# Substitutions in a nanobody against a SnoaL-like protein

The starting design is a nanobody (VHH) modelled against a SnoaL-like domain-containing protein from Actinomycetes.

Target sequence: MTETQQVPTAGFVPSEADVASVLQWFERFDALAAAQDYEGMADVAVFPLNEVTDDGKGNGKAEQLGRESYVAQMAQVMGGAGDVQLSTTRTPHFLSDSLVFVISDGTMTYEGHVTPIRYGDLLIRIDGEWKFQTMVQGGWA

Starting nanobody: QLQLVESGGGLVQAGGSMRLSCAASRNIARPFVGWHRQAPGKQRELVAKIYGDSTDYADSVKGRFTISRDNTKNTVYLQMNSLKVEDTAVYYCAAVRYHLGGKYWGQGTQVTVSS

Folding the sequences together gives this model.
């Protein structure tokens, strides 16, 4: 077994299977989004869902979405997104065996412009299944 | 849920000035906000964008158009100076978000530049 050196985490060290389960969850989530299955996306989330962003003036802000609001938001956003391309790499950071914060790093291409992007997601495990609970994105406001 | 509403268009003589506004209905507007235009018989083109503190412009409008943002009003402006007949178009704003990808469009505002 080859171990990659990483910054030590306190308490919990995820297995390869733990990491794979998170990455597989994102593959499924991305497929739901690509299929415009917004109710399916909501089925793998926890409500109220946290949306954490900032105002561009040095302040953070948080809002909570119910299921209906989330589905409506996804339908609005994804229904118009045909020419926006994302290329991301996801890095899970386990806080425990049931709490993982995932950093996505990559690029967004739109109208010939390539923009670096970085955002985060909190997944929580409930009855053996990962659920999307918090979305973190700077520059939203 | 997010709506973008353009306003400020109308008829203007060549050499004149006009300011367009793009008002967002909620505070989820993306850092990438762009003004696009579509002239009769042509494809829609990006003419100005603002991303964070950066701005950029199509060559055809550099030095004449200025994009700016008022975050307290969730509004992006396009100041258009030294207008030319070829600037005649429907002007649309778009807000792009990068979590999951996504894009919102306004319904557009007509700008007509007469000689």
């Amino acid at each position: 077994m080859t171990e990659t050196q990483q910054v030590p985490t306190a308490g919990f060290v995820p297995s390869e299977a733990d990491v794979a389960s998170v990455l597989q969850w994102f593959e499924r989530f991305d497929a739901l989004a690509a299929a415009q299955d917004y109710e399916g996306m909501a089925d793998v989330a926890v409500f109220p869902l946290n949306e954490v962003t900032d105002d561009g003036k040095g302040n953070g802000k948080a809002e909570q979405l119910g299921r209906e609001s989330y589905v409506a938001q996804m339908a609005q956003v994804m229904g118009g997104a045909g020419d926006v391309q994302l290329s991301t790499t996801r890095t899970p950071h386990f806080l425990s065996d049931s709490l993982v914060f995932v950093i996505s790093d990559g690029t967004m291409t739109y109208e010939g412009h390539v923009t670096p992007i970085r955002y985060g997601d909190l997944l929580i495990r409930i009855d053996g299944e990962w659920k999307f609970q918090t979305m973190v994105q700077g520059g939203w406001a | 849920q997010l709506q973008l509403v353009e306003s400020g268009g109308g008829l203007v003589q060549a050499g004149g000035s006009m300011r367009l506004s793009c008002a967002a209905s909620r505070n989820i507007a993306r850092p990438f906000v762009g003004w696009h235009r579509q002239a009769p018989g042509k494809q829609r083109e990006l003419v100005a964008k603002i991303y964070g503190d950066s701005t950029d412009y199509a060559d055809s409008v550099k030095g004449r158009f200025t994009i700016s943002r008022d975050n307290t009003k969730n509004t992006v402006y396009l100041q258009m100076n030294s207008l030319k007949v070829e600037d005649t178009a429907v002007y649309y704003c778009a807000a792009v978000r990068y979590h999951l990808g996504g894009k919102y469009w306004g319904q557009g505002t007509q700008v007509t530049v007469s000689s």

All structures and outcomes here are computational predictions, untested by experiment. Numbering is sequential along each chain and follows no antibody scheme.

The binder's CDR3 lies against a largely hydrophobic target surface that includes Phe29, Val77, Val84, Met108 and Tyr110. CDR2 rests on target His113 and Thr115, while CDR1 reaches target Glu63 and Tyr110. Each mutant is compared with the parent sequence, meaning the best design so far.

## A29T

Binder Ala29, in CDR1, has no steady contact with the target. With threonine here, predicted affinity is about the same. The new residue finds no partner either, and alanine stays.

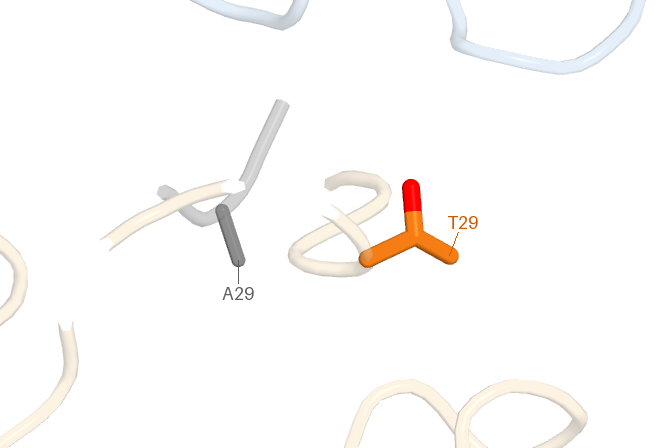
A29T, with the old side chain in gray overlaid on the new pose and the new one in orange; target residues, blue in other close-ups, are too distant to draw. Dashes in these pictures mark polar contacts in a single prediction; only those that persist from model to model count as bonds in the text.

## F32G

This substitution removes a CDR1 ring that lies against target Tyr110. The mutant is predicted to bind about as well as the parent sequence. Glycine makes no steady contact, suggesting that the ring's packing contributes little at this stage. Phenylalanine is retained.

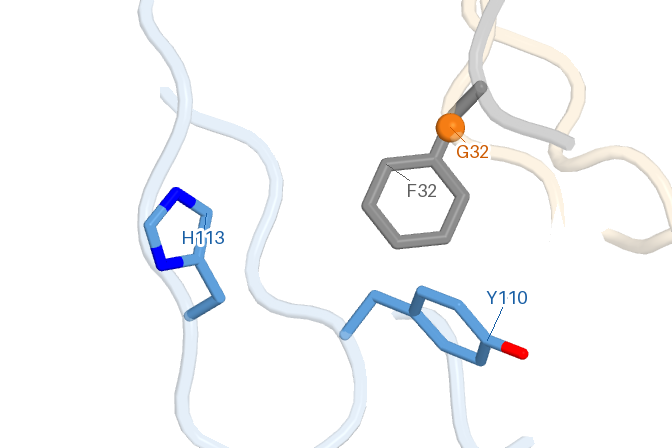
F32G with target Tyr110 and His113.

## D56T

Binder Asp56, in CDR2, has no consistent target partner. Changing it to threonine leaves the score essentially level. A hydrogen bond to target His113 appears, but it may only repay the cost of displacing water. The substitution is not kept.

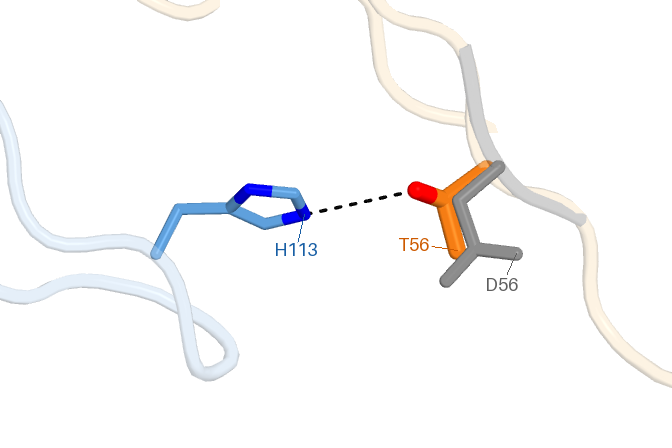
D56T near target His113, with the old binder overlaid on the new pose.

## V96I

In CDR3, Val96 sits against target Val84, Met108 and Tyr110. The isoleucine mutant is predicted to bind better and becomes the parent sequence.

Isoleucine touches the same residues, so its extra carbon probably fills this hydrophobic patch more fully. Contacts gained elsewhere may also help: binder Phe32 meets target Met108, binder Asp56 meets target His113, and binder Arg30 forms a salt bridge with target Asp54.

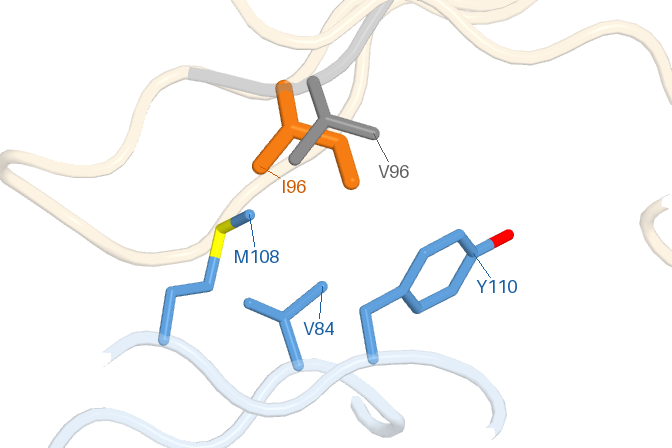
V96I with target Val84, Met108 and Tyr110.

## G102Q

Gly102 in CDR3 only grazes target Val77 and Ala81. With glutamine in its place, predicted affinity is higher, and the substitution is carried forward.

The new side chain hydrogen-bonds to target Gln73 and rests on target Met74 and Val77. Glutamine plausibly suits this mixed surface because its methylene groups cover nonpolar atoms while its amide reaches a polar partner.

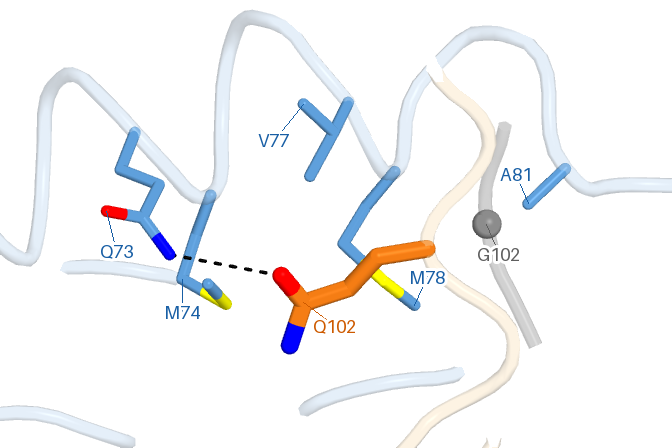
G102Q with target Gln73, Met74, Val77, Met78 and Ala81.

## G101A

The neighbouring binder residue, Gly101, lightly brushes target Ala81, Val84 and Leu86. Alanine is neither superior nor inferior by the score. Its methyl group settles against target Val84 and Leu86, while binder Tyr98 trades target Met108 for Tyr119. Gains and losses may cancel, and glycine remains.

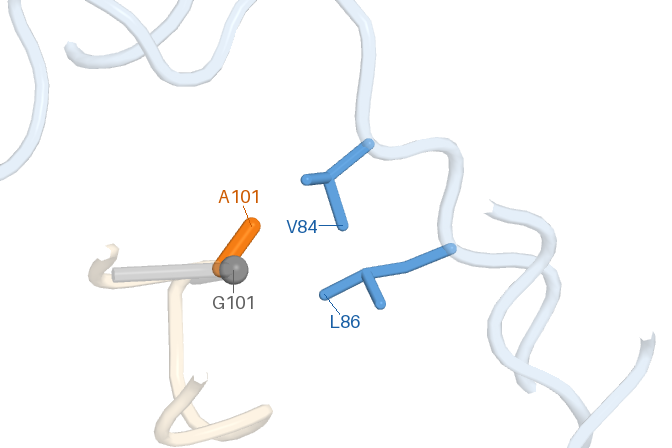
G101A with target Val84 and Leu86.

## R26W

Arg26 in CDR1 forms a salt bridge with target Glu63, despite the like charge of target Lys61 nearby. It also lies against target Trp140 and Ala141, hydrogen-bonding to the former's backbone. The tryptophan mutant is predicted to bind worse and is set aside.

The indole holds no steady target contact, and binder Asn27 loses its hydrogen bonds to the target backbone. Losing arginine's polar interactions is a likely cause.

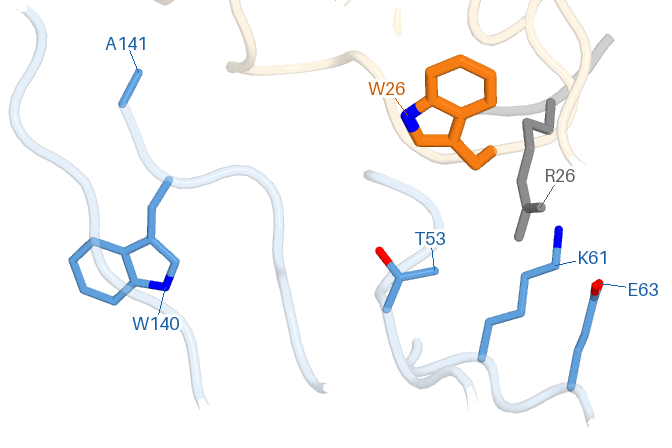
R26W with target Lys61, Glu63, Trp140 and Ala141.

## K103N

Lys103 in CDR3 pairs with target Asp83 and leans on target Val84 and Tyr110. Asparagine lowers predicted affinity, so lysine stays. Of those partners, only Val84 remains. A short, neutral side chain apparently cannot replace lysine's combination of reach and positive charge.

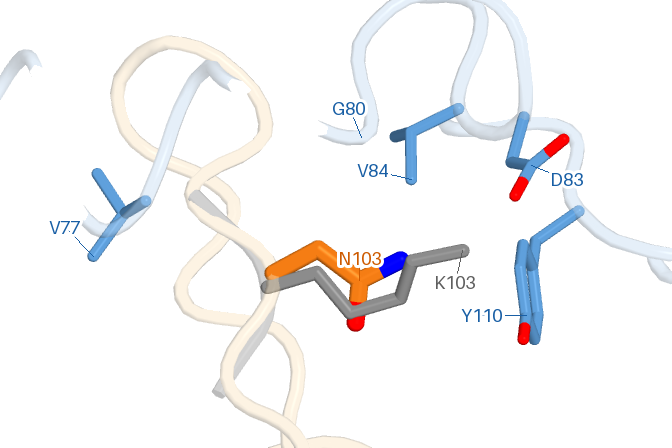
K103N with target Asp83, Val84 and Tyr110.

## R30Y

Arg30 in CDR1 makes a salt bridge with target Asp54 and touches target Gly139. Tyrosine makes little difference to predicted binding and is not adopted. The ring lies along target Gly138 and Gly139. Either this packing offsets the lost salt bridge, or the bridge is worth little.

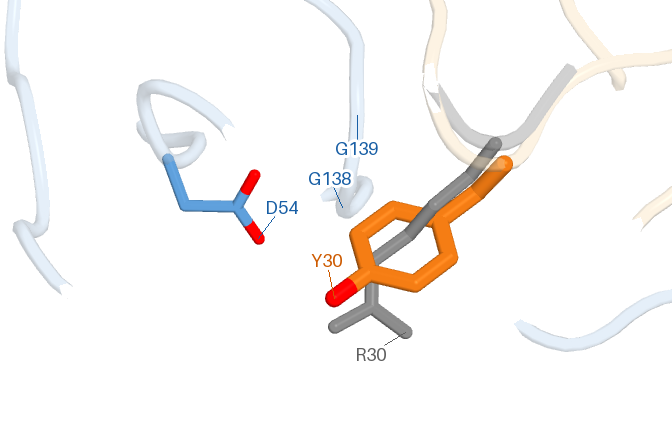
R30Y with target Asp54, Gly138 and Gly139.

## L100D

Leu100 in CDR3 nestles against target Phe29 and Met78. The aspartate mutant is inferior by the score, and leucine is retained.

Aspartate only skims target Ala33, Met41 and Met74. The likely penalty is twofold: hydrophobic packing is lost, and a carboxylate sits among nonpolar groups that cannot replace its water shell.

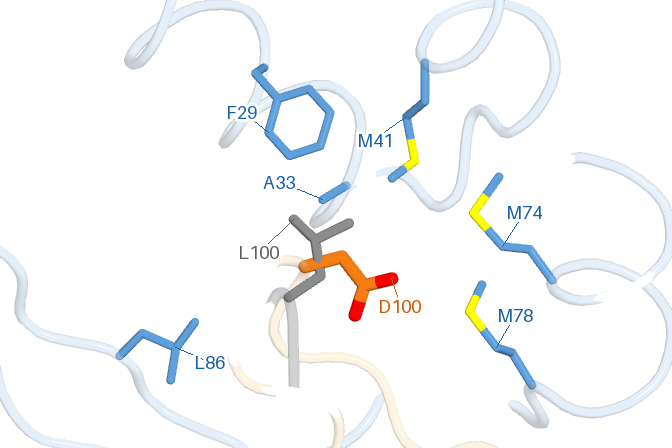
L100D with target Phe29, Ala33, Met41, Met74 and Met78.

## R26I

Isoleucine now replaces binder Arg26, the partner of target Glu63, Trp140 and Ala141. Predicted affinity is lower, so arginine stays. Only packing against target Trp140 survives. Two differently shaped hydrophobic residues both fall short here, which suggests that the salt bridge and hydrogen bond matter.

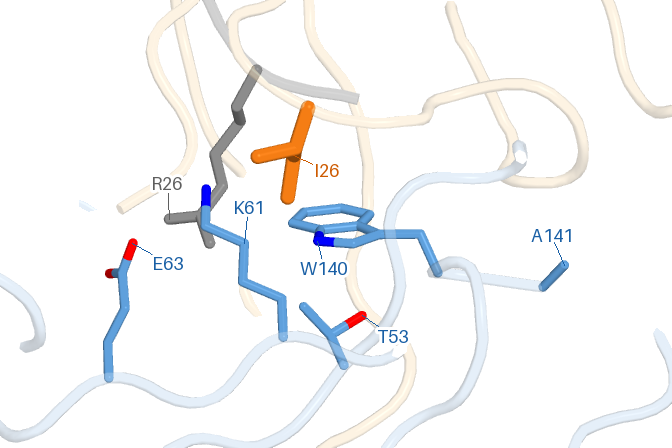
R26I with target Lys61, Glu63, Trp140 and Ala141.

## I28T

Ile28 in CDR1 makes glancing contact with target Gly139. The threonine mutant scores on a par with the parent sequence and is not kept. Its contact is just as faint, which probably explains why the added polarity matters little.

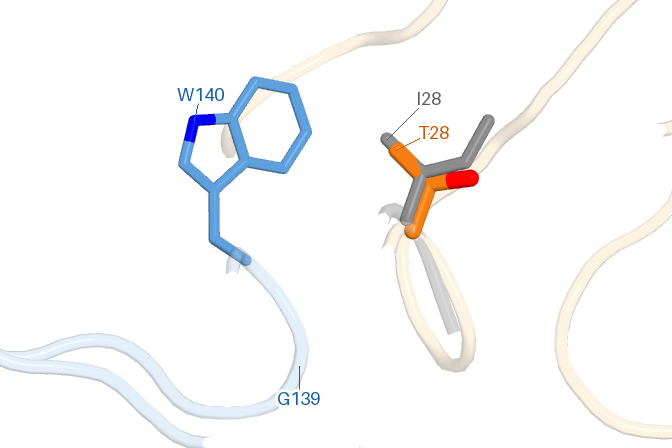
I28T with target Gly139 and Trp140.

## K103W

Tryptophan replaces binder Lys103, which contacts target Asp83, Val84 and Tyr110. This mutant is predicted to bind far worse and is dropped.

The new residue touches target Gly80, Val84 and Tyr110 and makes a backbone hydrogen bond with target Val77, but the salt bridge is gone. Both substitutions at this position remove the charge, pointing to a shared cause. The contacts do not explain why tryptophan costs so much more than asparagine.

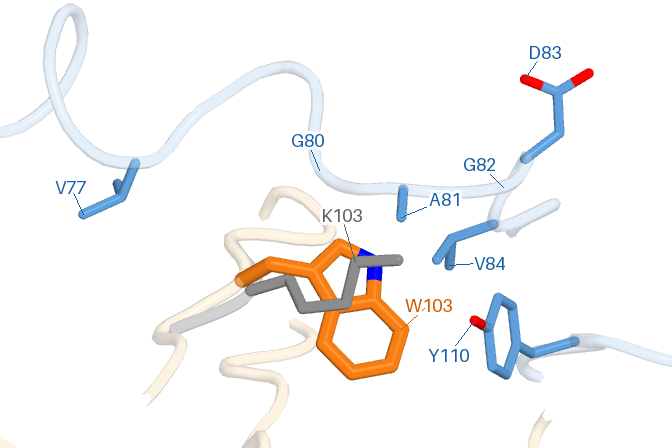
K103W with target Val77, Gly80, Asp83, Val84 and Tyr110.

## G101D

Binder Gly101, at the fringe of target Ala81, Val84 and Leu86, becomes aspartate. By the score the mutant is inferior, so glycine stays. Aspartate makes only marginal contact with target Val77, Met78, Val84 and Leu86. Since alanine is tolerated, the likely problem is charge or greater bulk in a nonpolar space.

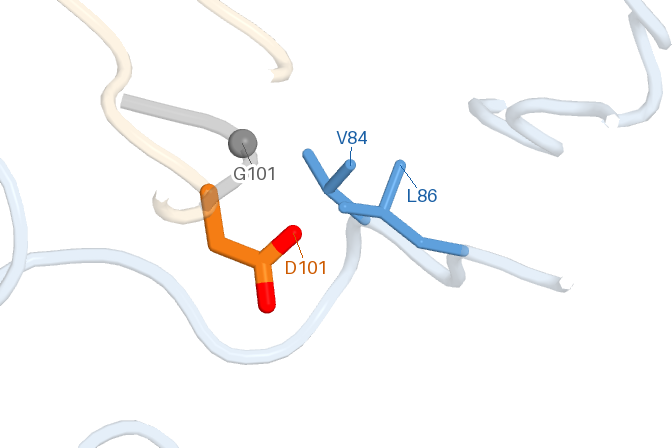
G101D with target Val84 and Leu86.

## Y104F

Tyr104 in CDR3 hydrogen-bonds to target Gln73 and rests against target Val77 and Trp140. Removing its hydroxyl leaves predicted affinity roughly unchanged. Phenylalanine keeps the packing without the hydrogen bond, so the bond appears dispensable. The parent sequence keeps tyrosine.

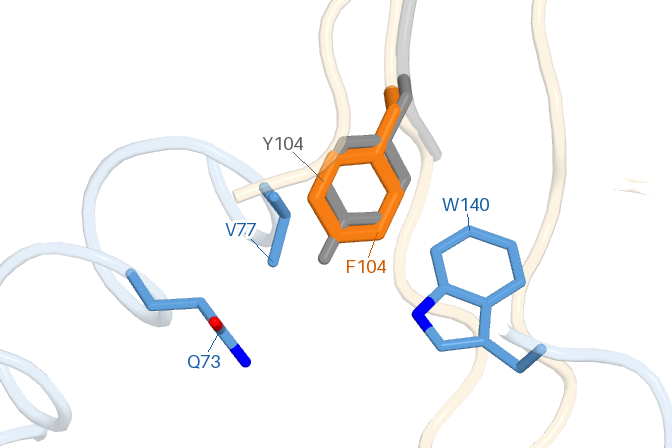
Y104F with target Gln73, Val77 and Trp140.

## N27T

Asn27 in CDR1 touches target Asp55 and Ala141 and hydrogen-bonds to the backbone of each. The threonine mutant is superior by the score and is carried forward.

Threonine keeps the packing and the backbone-to-backbone bond with target Ala141, but loses the bond to target Asp55. The contacts therefore do not explain the gain, although a β-branched side chain might steady the loop.

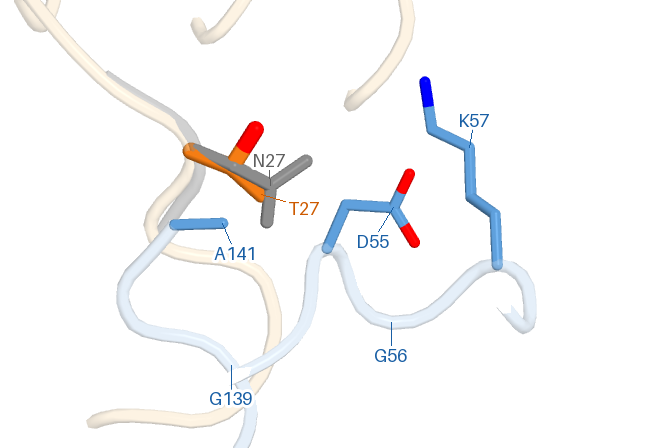
N27T with target Asp55, Gly56, Lys57, Gly139 and Ala141.

## The design with V96I, G102Q and N27T

The best design overall combines these three substitutions and is predicted to bind far better than the start, with a confidently modelled interface.

Final sequence: QLQLVESGGGLVQAGGSMRLSCAASRTIARPFVGWHRQAPGKQRELVAKIYGDSTDYADSVKGRFTISRDNTKNTVYLQMNSLKVEDTAVYYCAAIRYHLGQKYWGQGTQVTVSS

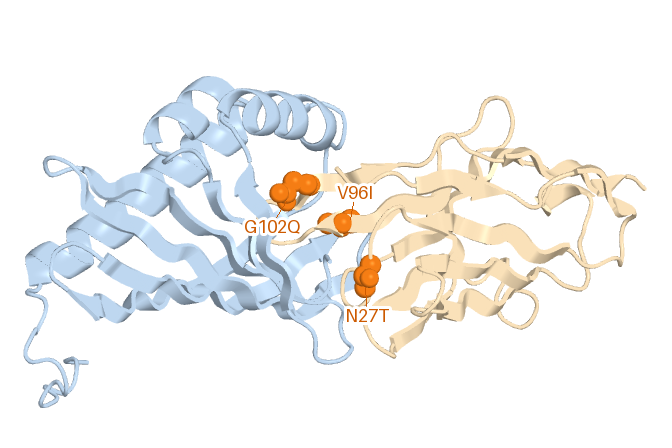
The final complex, with the target pale blue, the binder pale orange and the side chains that differ from the start as orange spheres.

## What this target wants from a binder

The predictions favor a CDR3 that fits the target's hydrophobic surface closely. That means isoleucine at binder position 96 against target Val84, Met108 and Tyr110, leucine at 100 against target Phe29 and Met78, and glutamine at 102 along target Met74 and Val77. Glycine or alanine serves at binder position 101, and tyrosine or phenylalanine at 104. Binder Arg97, Tyr98 and His99 also make extensive contacts, including polar ones with target Glu51, Gln137 and Asp121 respectively, but no mutant tests them.

In CDR1, the predictions favor threonine at 27 and arginine at 26, facing target Glu63. They also favor lysine at binder position 103, although its salt bridge to target Asp83 is absent from the final model, so charge may be only part of its value. Binder positions 28, 29, 30, 32 and 56 each tolerate the one substitution tried.

The changes to avoid, on these predictions, are placing aspartate at binder position 100 or 101, where the target is nonpolar, and exchanging binder Arg26 or Lys103 for uncharged residues, even large ones that offer more surface for packing.